The surface that the nanobody covers on this DUF3000 domain-containing protein is a set of β-strands with neighbouring loops. It mixes nonpolar and aromatic side chains with arginines, which offer both a positive charge and a long aliphatic stem to pack against.

Target sequence: MTALDPAGSARGRGLGPQISTPGIDELPESFRSALGELRRARPRHQALVEEIPAPVKLAPYAVALRAEVLEPSAKTPVHGPARLRPAPEEPDMLATGRFILLHDPQGQETWGGTFRVVIYIRAELDADMGNDPLLAEVAWTWLSDSLDQCGVEHSHAGGTATRILSESFGSLEERRASNTVELRASWTPTGSHLGRHLEAWADMVCSFAGLPPLPDGVVALPHVRRN

Starting nanobody (VHH): QVQLAESGGGLVQPGGSLRLSCSASGGTEGLDRMGWYRQAPGKQRELVASIGLSGSGTTNYADSVKGRFTISRDNVEKRVYLEMNNLKPEDTAVYYCNAKFLEFHYWGQGTQVTVSS

Predicted complex (target, then binder):
């Protein structure tokens, strides 16, 4: 608002994630360079990206990020005693994601390289938006096309896409029915520009959230749109 | 940071039953399968049973335990259970909880199951 307007940021992209560098003298140069590329990424600002503790025992070196995309809320000034007003309604989480970069200087045969990108995306969908039984196959094809379209150089891509219908009964009947889509994928980066991998992932989380695509971003996931 | 905690192991007579439990915590979002592996002395770790955490919860069992063991899940609490019936001495092993995300595995510390007269 005063210093920076999120709606006025360049082409809807925010600042790169803050990533800690513990024990930098002990990190291989290749991994230090990769961390720098991630810090310089410009993810879409609606994807609220932050570092989370990295997984252990998956590779000698790792970094992990989480993203959340929230439903825009009508802003209400939060002034006055909180006890005199109902608690502010928290915005719904439209989608969440995880981005993990793994590094093994020895390489791993199944990766075909020394780095591996691992992503997870989850979105809660309205029942009418998630009823397509082919949504999982469409999401996988869309992922492959999106990586290519964004110039994300990669190989050895694999993953799963899953639909989950949850309904509550009996004593839990008060819970809403939900339709959930999950995408899990991993691939080996084969070029430079790891920041583009992070940016593409953030665009994908926003697409799962149903947000309109940016002109230079990933296209919308079919049958998952919000006005 | 996925942490797996096993319980329910012990000593039991042949033909007896045990129920193993495993809870997962610490960054469990996105895990796609959980299950149990076992390792007897001098042998390689082998799959016993696994269950999907997403979708319908597809189960998979080692041939040696089909009909005797049943895996189940509680998705709300992120727990899995292994009901072991008609136990035999060859079931004696350390049983490890496992959680899976694509090609990646997380392991518990193991719980001993001993089937002996």
């Amino acid at each position: 608002m005063t210093a920076l307007d999120p709606a006025g940021s360049a082409r809807g992209r925010g600042l790169g994630p803050q990533i800690s560098t513990p024990g930098i003298d002990e990190l291989p140069e290749s991994f230090r360079s990769a961390l720098g590329e991630l810090r310089r990424a410009r993810p879409r600002h609606q994807a609220l990206v932050e570092e989370i503790p990295a997984p252990v025992k998956l590779a000698p070196y790792a970094v992990a990020l989480r993203a959340e995309v929230l439903e825009p809320s009508a802003k209400t000034p939060v002034h006055g005693p909180a006890r005199l007003r109902p608690a502010p309604e928290e915005p719904d989480m439209l989608a969440t994601g995880r981005f993990i970069l793994l590094h093994d200087p020895q390489g791993q045969e199944t990766w075909g390289g020394t780095f591996r990108v691992v992503i997870y995306i989850r979105a809660e969908l309205d029942a009418d938006m998630g009823n397509d039984p082919l949504l999982a196959e469409v999401a996988w094809t869309w992922l492959s096309d999106s990586l290519d379209q964004c110039g994300v150089e990669h190989s050895h891509a694999g993953g799963t896409a899953t639909r989950i219908l949850s309904e509550s009964f009996g004593s839990l009947e008060e819970r809403r029915a939900s339709n959930t889509v999950e995408l899990r994928a991993s691939w080996t980066p084969t070029g430079s520009h790891l920041g583009r991998h992070l940016e593409a992932w953030a665009d994908m989380v926003c697409s799962f959230a149903g947000l309109p695509p940016l002109p230079d971003g990933v296209v919308a996931l079919p049958h998952v749109r919000r006005n | 940071q996925v942490q797996l905690a096993e319980s329910g192991g012990g000593l039991v007579q042949p033909g007896g039953s045990l129920r193993l439990s495993c809870s997962a915590s610490g960054g469990t979002e996105g895990l796609d399968r959980m299950g149990w592996y076992r390792q007897a002395p001098g042998k390689q770790r082998e799959l016993v049973a696994s269950i999907g955490l997403s979708g319908s919860g597809t189960t998979n069992y080692a041939d040696s335990v089909k009909g005797r063991f049943t895996i189940s899940r509680d998705n709300v609490e992120k727990r899995v259970y292994l009901e072991m019936n008609n136990l035999k001495p060859e079931d004696t092993a350390v049983y490890y909880c496992n959680a899976k995300f694509l090609e990646f595995h997380y392991w518990g510390q193991g719980t001993q199951v001993t089937v002996s007269s």

All structures and changes in binding described here come from computation, not from experiment. Residues are numbered sequentially along each chain, without an antibody numbering scheme.

In the starting model, the binder's CDR3 lies across target L58, V118, Y120 and R184, while its E103 pairs with target R116. CDR1 meets target R98, Y120 and R184, and CDR2 reaches target E182 and R184. Each variant mutates the binder and is compared with the template, the best design up to that point.

## Variant 1: G55D

G55D, in CDR2, is superior to the starting design by the score. The glycine only grazes target T162 and I164, the aspartate makes no lasting contact, and binder S54 loses its hydrogen bond to target E182. These contacts do not explain the gain, though a less flexible loop or a negative charge facing an arginine-rich surface might contribute. The variant becomes the template.

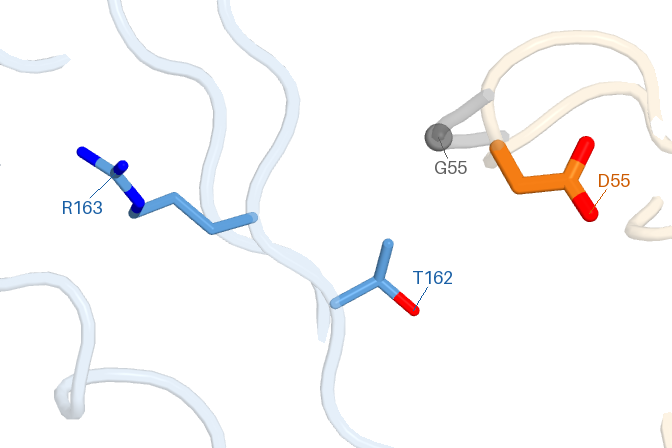
G55D beside target T162 and R163, with the old side chain in gray, the new one in orange and target residues in blue. Dashes in these pictures mark polar contacts in a single prediction; a bond that most other predictions lack is treated as absent in the text.

## Variant 2: G30N

With G30N, in CDR1, predicted affinity is much lower. The glycine's backbone hydrogen-bonds to target R184, whereas the asparagine variant cannot be placed reliably on the target. Glycine can adopt backbone angles that other residues resist, and this loop may depend on that freedom. The template keeps G30.

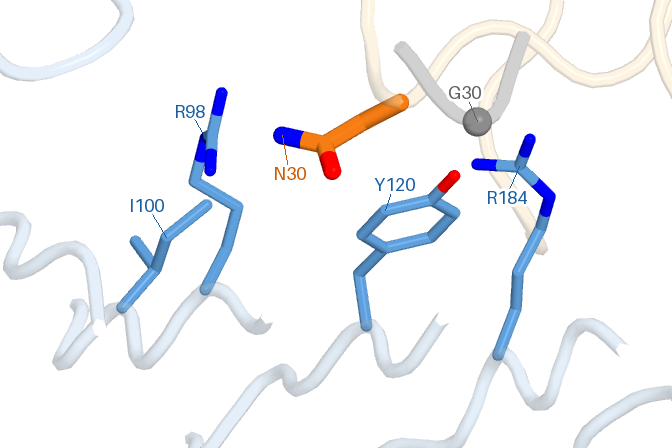
G30N with target R98, I100, Y120 and R184.

## Variant 3: G27Q

G27Q, also in CDR1, is far superior by the score. The glycine has no persistent contact, but glutamine is long enough to rest against target I52 and hydrogen-bond to the backbone of target P53. Binder Q1, in the framework, also gains packing and a backbone-to-backbone hydrogen bond with that proline. The two glutamines probably secure this target loop together. The template now carries G27Q/G55D.

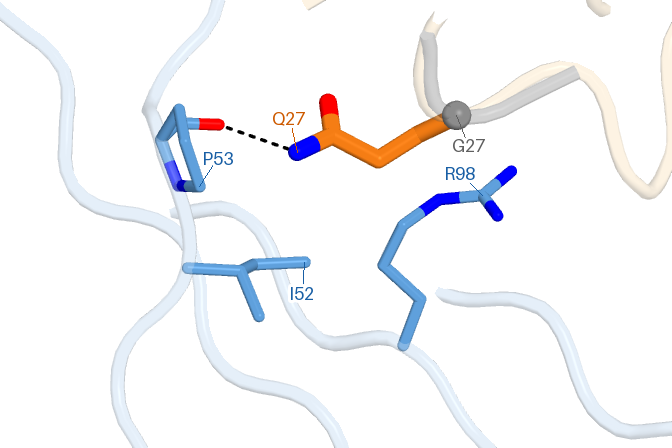
G27Q with target I52, P53 and R98.

## Variant 4: L102Y

L102Y, in CDR3, lowers predicted affinity sharply. The leucine sits against target G159, R184 and A185. Tyrosine keeps the latter two, trades G159 for V118 and hydrogen-bonds to the backbone of target I119. Binder E29 and F101 gain contacts too, but binder Q1 loses its hold on target P53 and P55. The ring may fit only by shifting the binder, and the leucine stays.

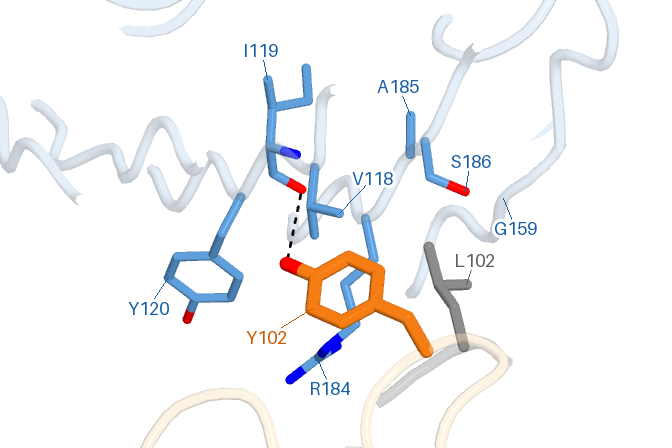
L102Y among target V118, I119, G159, R184 and A185.

## Variant 5: S54G

The CDR2 mutation S54G is markedly inferior by the score. In the template, the serine just brushes target T162 and R184. Glycine is similarly marginal near target T162, R163 and I164, and binder E29 even gains a salt bridge to target R122. The contacts give no clear cause, although glycine could loosen the loop. S54 is retained.

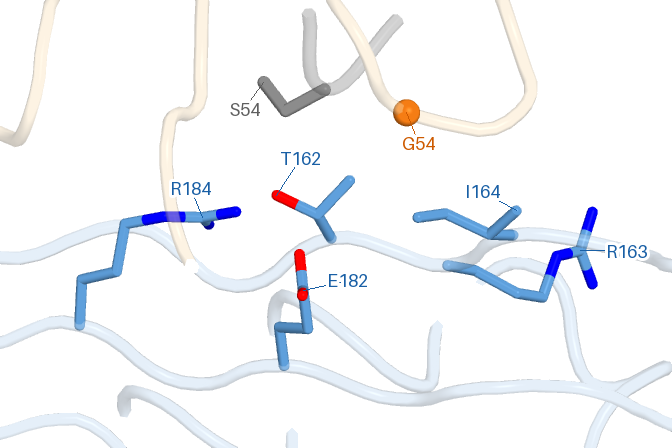
S54G near target T162, R163, I164 and R184.

## Variant 6: L31D

Predicted affinity falls steeply with L31D, in CDR1. The leucine makes only glancing contact with target R184, yet the aspartate variant has no dependable binding pose. The leucine may support the loop from within, a role that a charged group would fill poorly. The mutation is dropped.

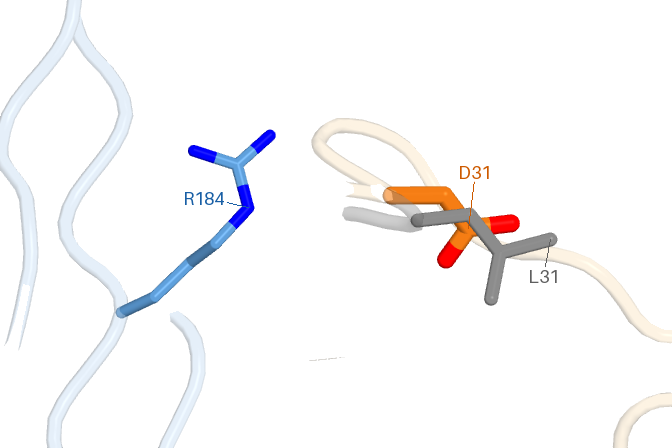
L31D, superimposed on the template's pose, next to target R184.

## Variant 7: D32W

D32W, in CDR1, is inferior by a wide margin in the score. The aspartate lies against target R184 and forms a salt bridge with it in the template. Tryptophan removes the charge and adds a bulky ring, and the model no longer settles on a convincing complex. Either change could be responsible. D32 remains.

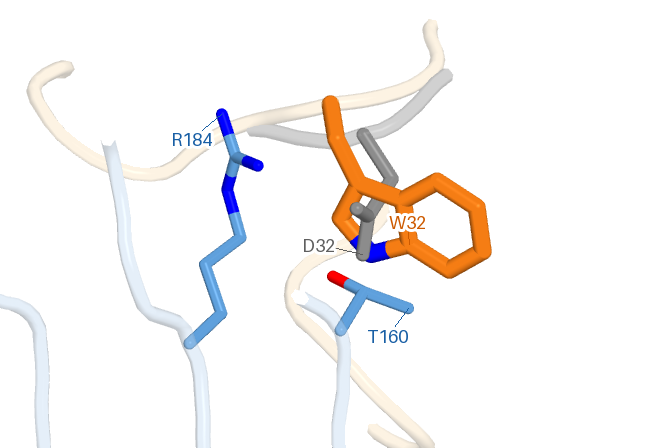
D32W with target T160 and R184.

## Variant 8: L102P

L102P gives a much lower predicted affinity. Where leucine nestles against target G159, R184 and A185, proline yields no trustworthy pose. Its ring has little reach and restricts the backbone, so it may both vacate the site and distort CDR3. The template is unchanged.

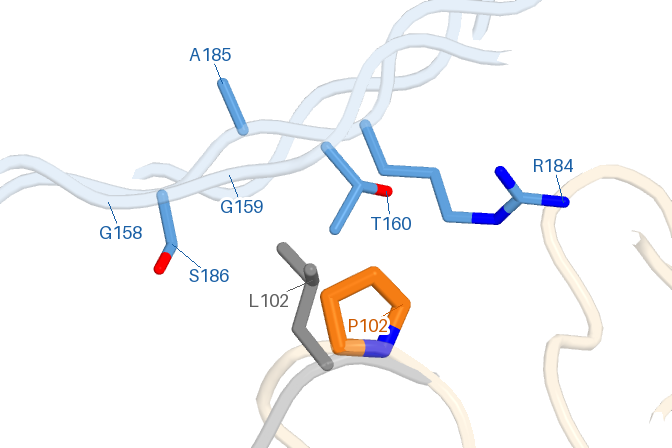
L102P, overlaid on the template's pose, with target G159, R184 and A185.

## Variant 9: G30Y

By the score, G30Y is far inferior. Tyrosine preserves the backbone hydrogen bond to target R184 and adds packing on target Y120, but binder Q1 comes away from target P53 and P55. Together with G30N, this suggests that a side chain here disturbs the way CDR1 sits, even when it finds a partner. Glycine is kept.

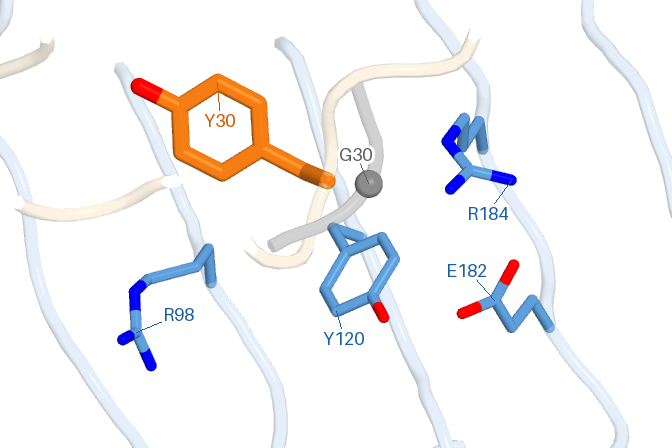
G30Y with target R98, Y120, E182 and R184.

## Variant 10: Y106S

Y106S, in CDR3, has lower predicted affinity. The tyrosine ring covers target L58, while serine makes no stable contact, and binder Q1 again loses target P53 and P55. A small polar group is probably unable to shield this nonpolar edge of the site. Y106 stays in the template.

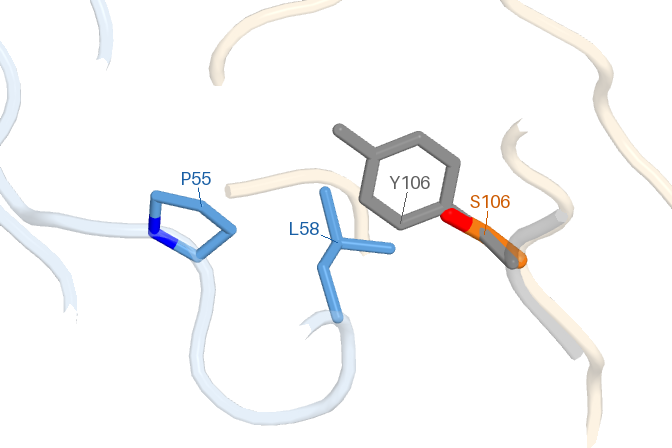
Y106S beside target P55 and L58.

## Variant 11: E29P

For E29P, in CDR1, predicted affinity is substantially lower. Like glutamate, proline makes a backbone hydrogen bond to target R98 and packs against target Y120, and only the packing of binder Q1 on target P53 disappears. That seems too little to explain the drop. Removing a negative charge near R98, or straining the loop, may matter more. The mutation is not adopted.

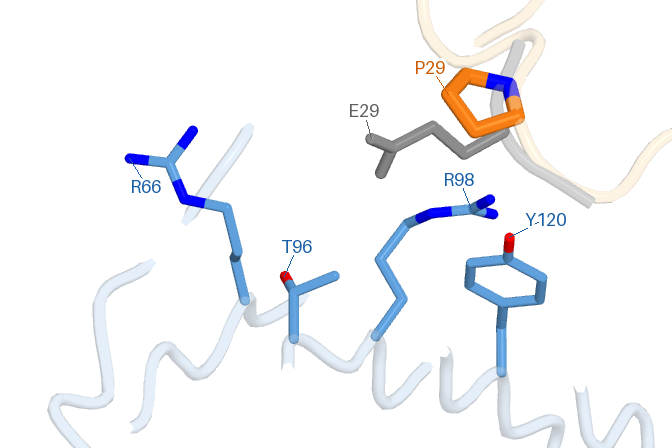
E29P with target R66, T96, R98 and Y120.

## Variant 12: L102F

L102F scores as strongly inferior. The leucine's fit against target G159, R184 and A185 gives way to an uncertain pose. Phenylalanine is hydrophobic and lacks tyrosine's hydroxyl, so the two aromatic results together point to size and shape as the likely difficulty. Leucine is retained.

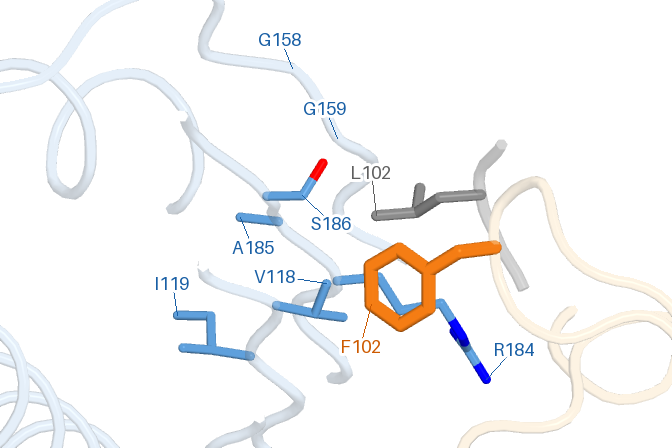
L102F with target V118, G159, R184 and A185.

## Variant 13: L102V

L102V reduces predicted affinity, though less severely than the other substitutions at this position. The shorter valine touches target V118 and R184 but misses G159 and A185. Binder F101 gains packing on target R98 and I100, while binder D32 loses its salt bridge and binder Q1 its packing on target P53 and P55. The site appears to need leucine's reach as well as its aliphatic character, and the template stands.

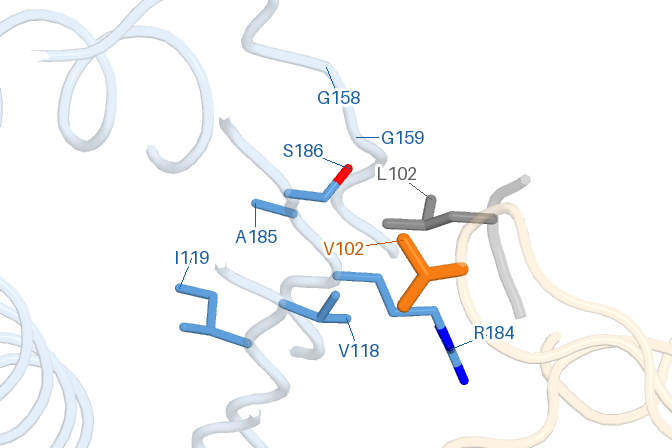
L102V with target V118, G159, R184 and A185.

## Variant 14: F104Y

F104Y, in CDR3, brings a large fall in predicted affinity. Both rings lie against target L58, L102 and V118, so the contacts do not account for it. A plausible cause is the added hydroxyl, which would give up water in this nonpolar patch without gaining a hydrogen bond. F104 is kept.

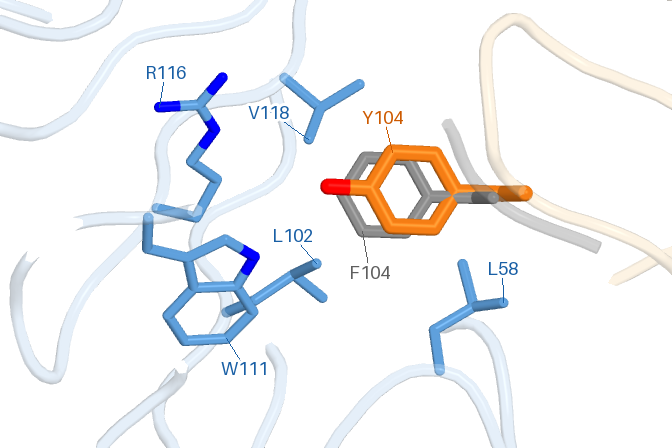
F104Y among target L58, L102, W111, R116 and V118.

## Variant 15: E29W

E29W is greatly inferior by the score. Tryptophan spreads over target R98, I100 and Y120, but the backbone hydrogen bond to R98 disappears, and binder Q1 loses contacts with target P53, P55 and V56. Both E29P and E29W remove a carboxylate near an arginine, which suggests that the charge matters. The glutamate stays.

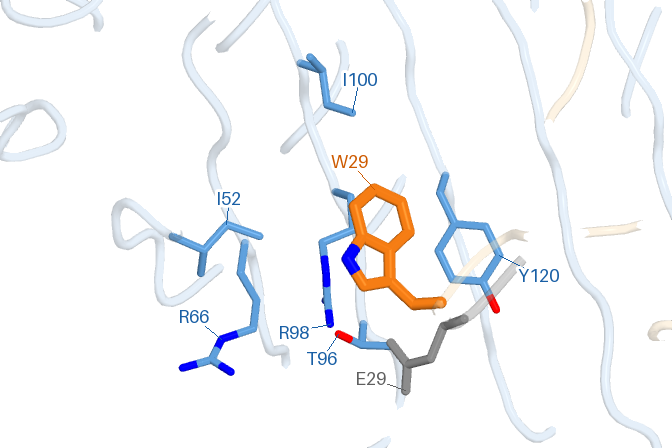
E29W with target R98, I100 and Y120.

## What the target asks of a binder

The best design is G27Q/G55D, far superior to the start by the score and with a confidently modelled interface.

Final sequence: QVQLAESGGGLVQPGGSLRLSCSASGQTEGLDRMGWYRQAPGKQRELVASIGLSDSGTTNYADSVKGRFTISRDNVEKRVYLEMNNLKPEDTAVYYCNAKFLEFHYWGQGTQVTVSS

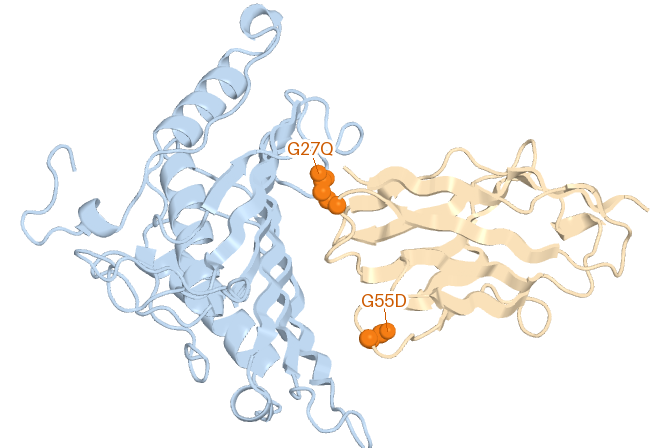
The final complex, with the target in pale blue, the binder in pale orange and the G27Q/G55D side chains as orange spheres.

The predictions favor a nonpolar CDR3 of closely matched shape: binder L102 against target G159 and A185, F104 without a hydroxyl on the patch around target V118, and an aromatic Y106 over target L58. Binder F101, on target V118, Y120 and R184, and E103, paired with target R116, complete this core, although neither is tested by mutation.

In CDR1, they favor acidic residues at 29 and 32, near target R98 and R184, with glycine at 30 and leucine at 31. Glutamine at 27 joins binder Q1 in holding the target loop around P53, a grip that weakens in several inferior variants. In CDR2, serine at 54 and aspartate at 55 are each preferred to glycine, despite little direct contact.

The changes to avoid, by these predictions, are rings or a shorter side chain at binder position 102, a side chain at 30, loss of the acidic groups, and polar substitutions at 31, 104 or 106. The largest predicted gain comes from giving an unengaged position a partner while preserving the existing fit.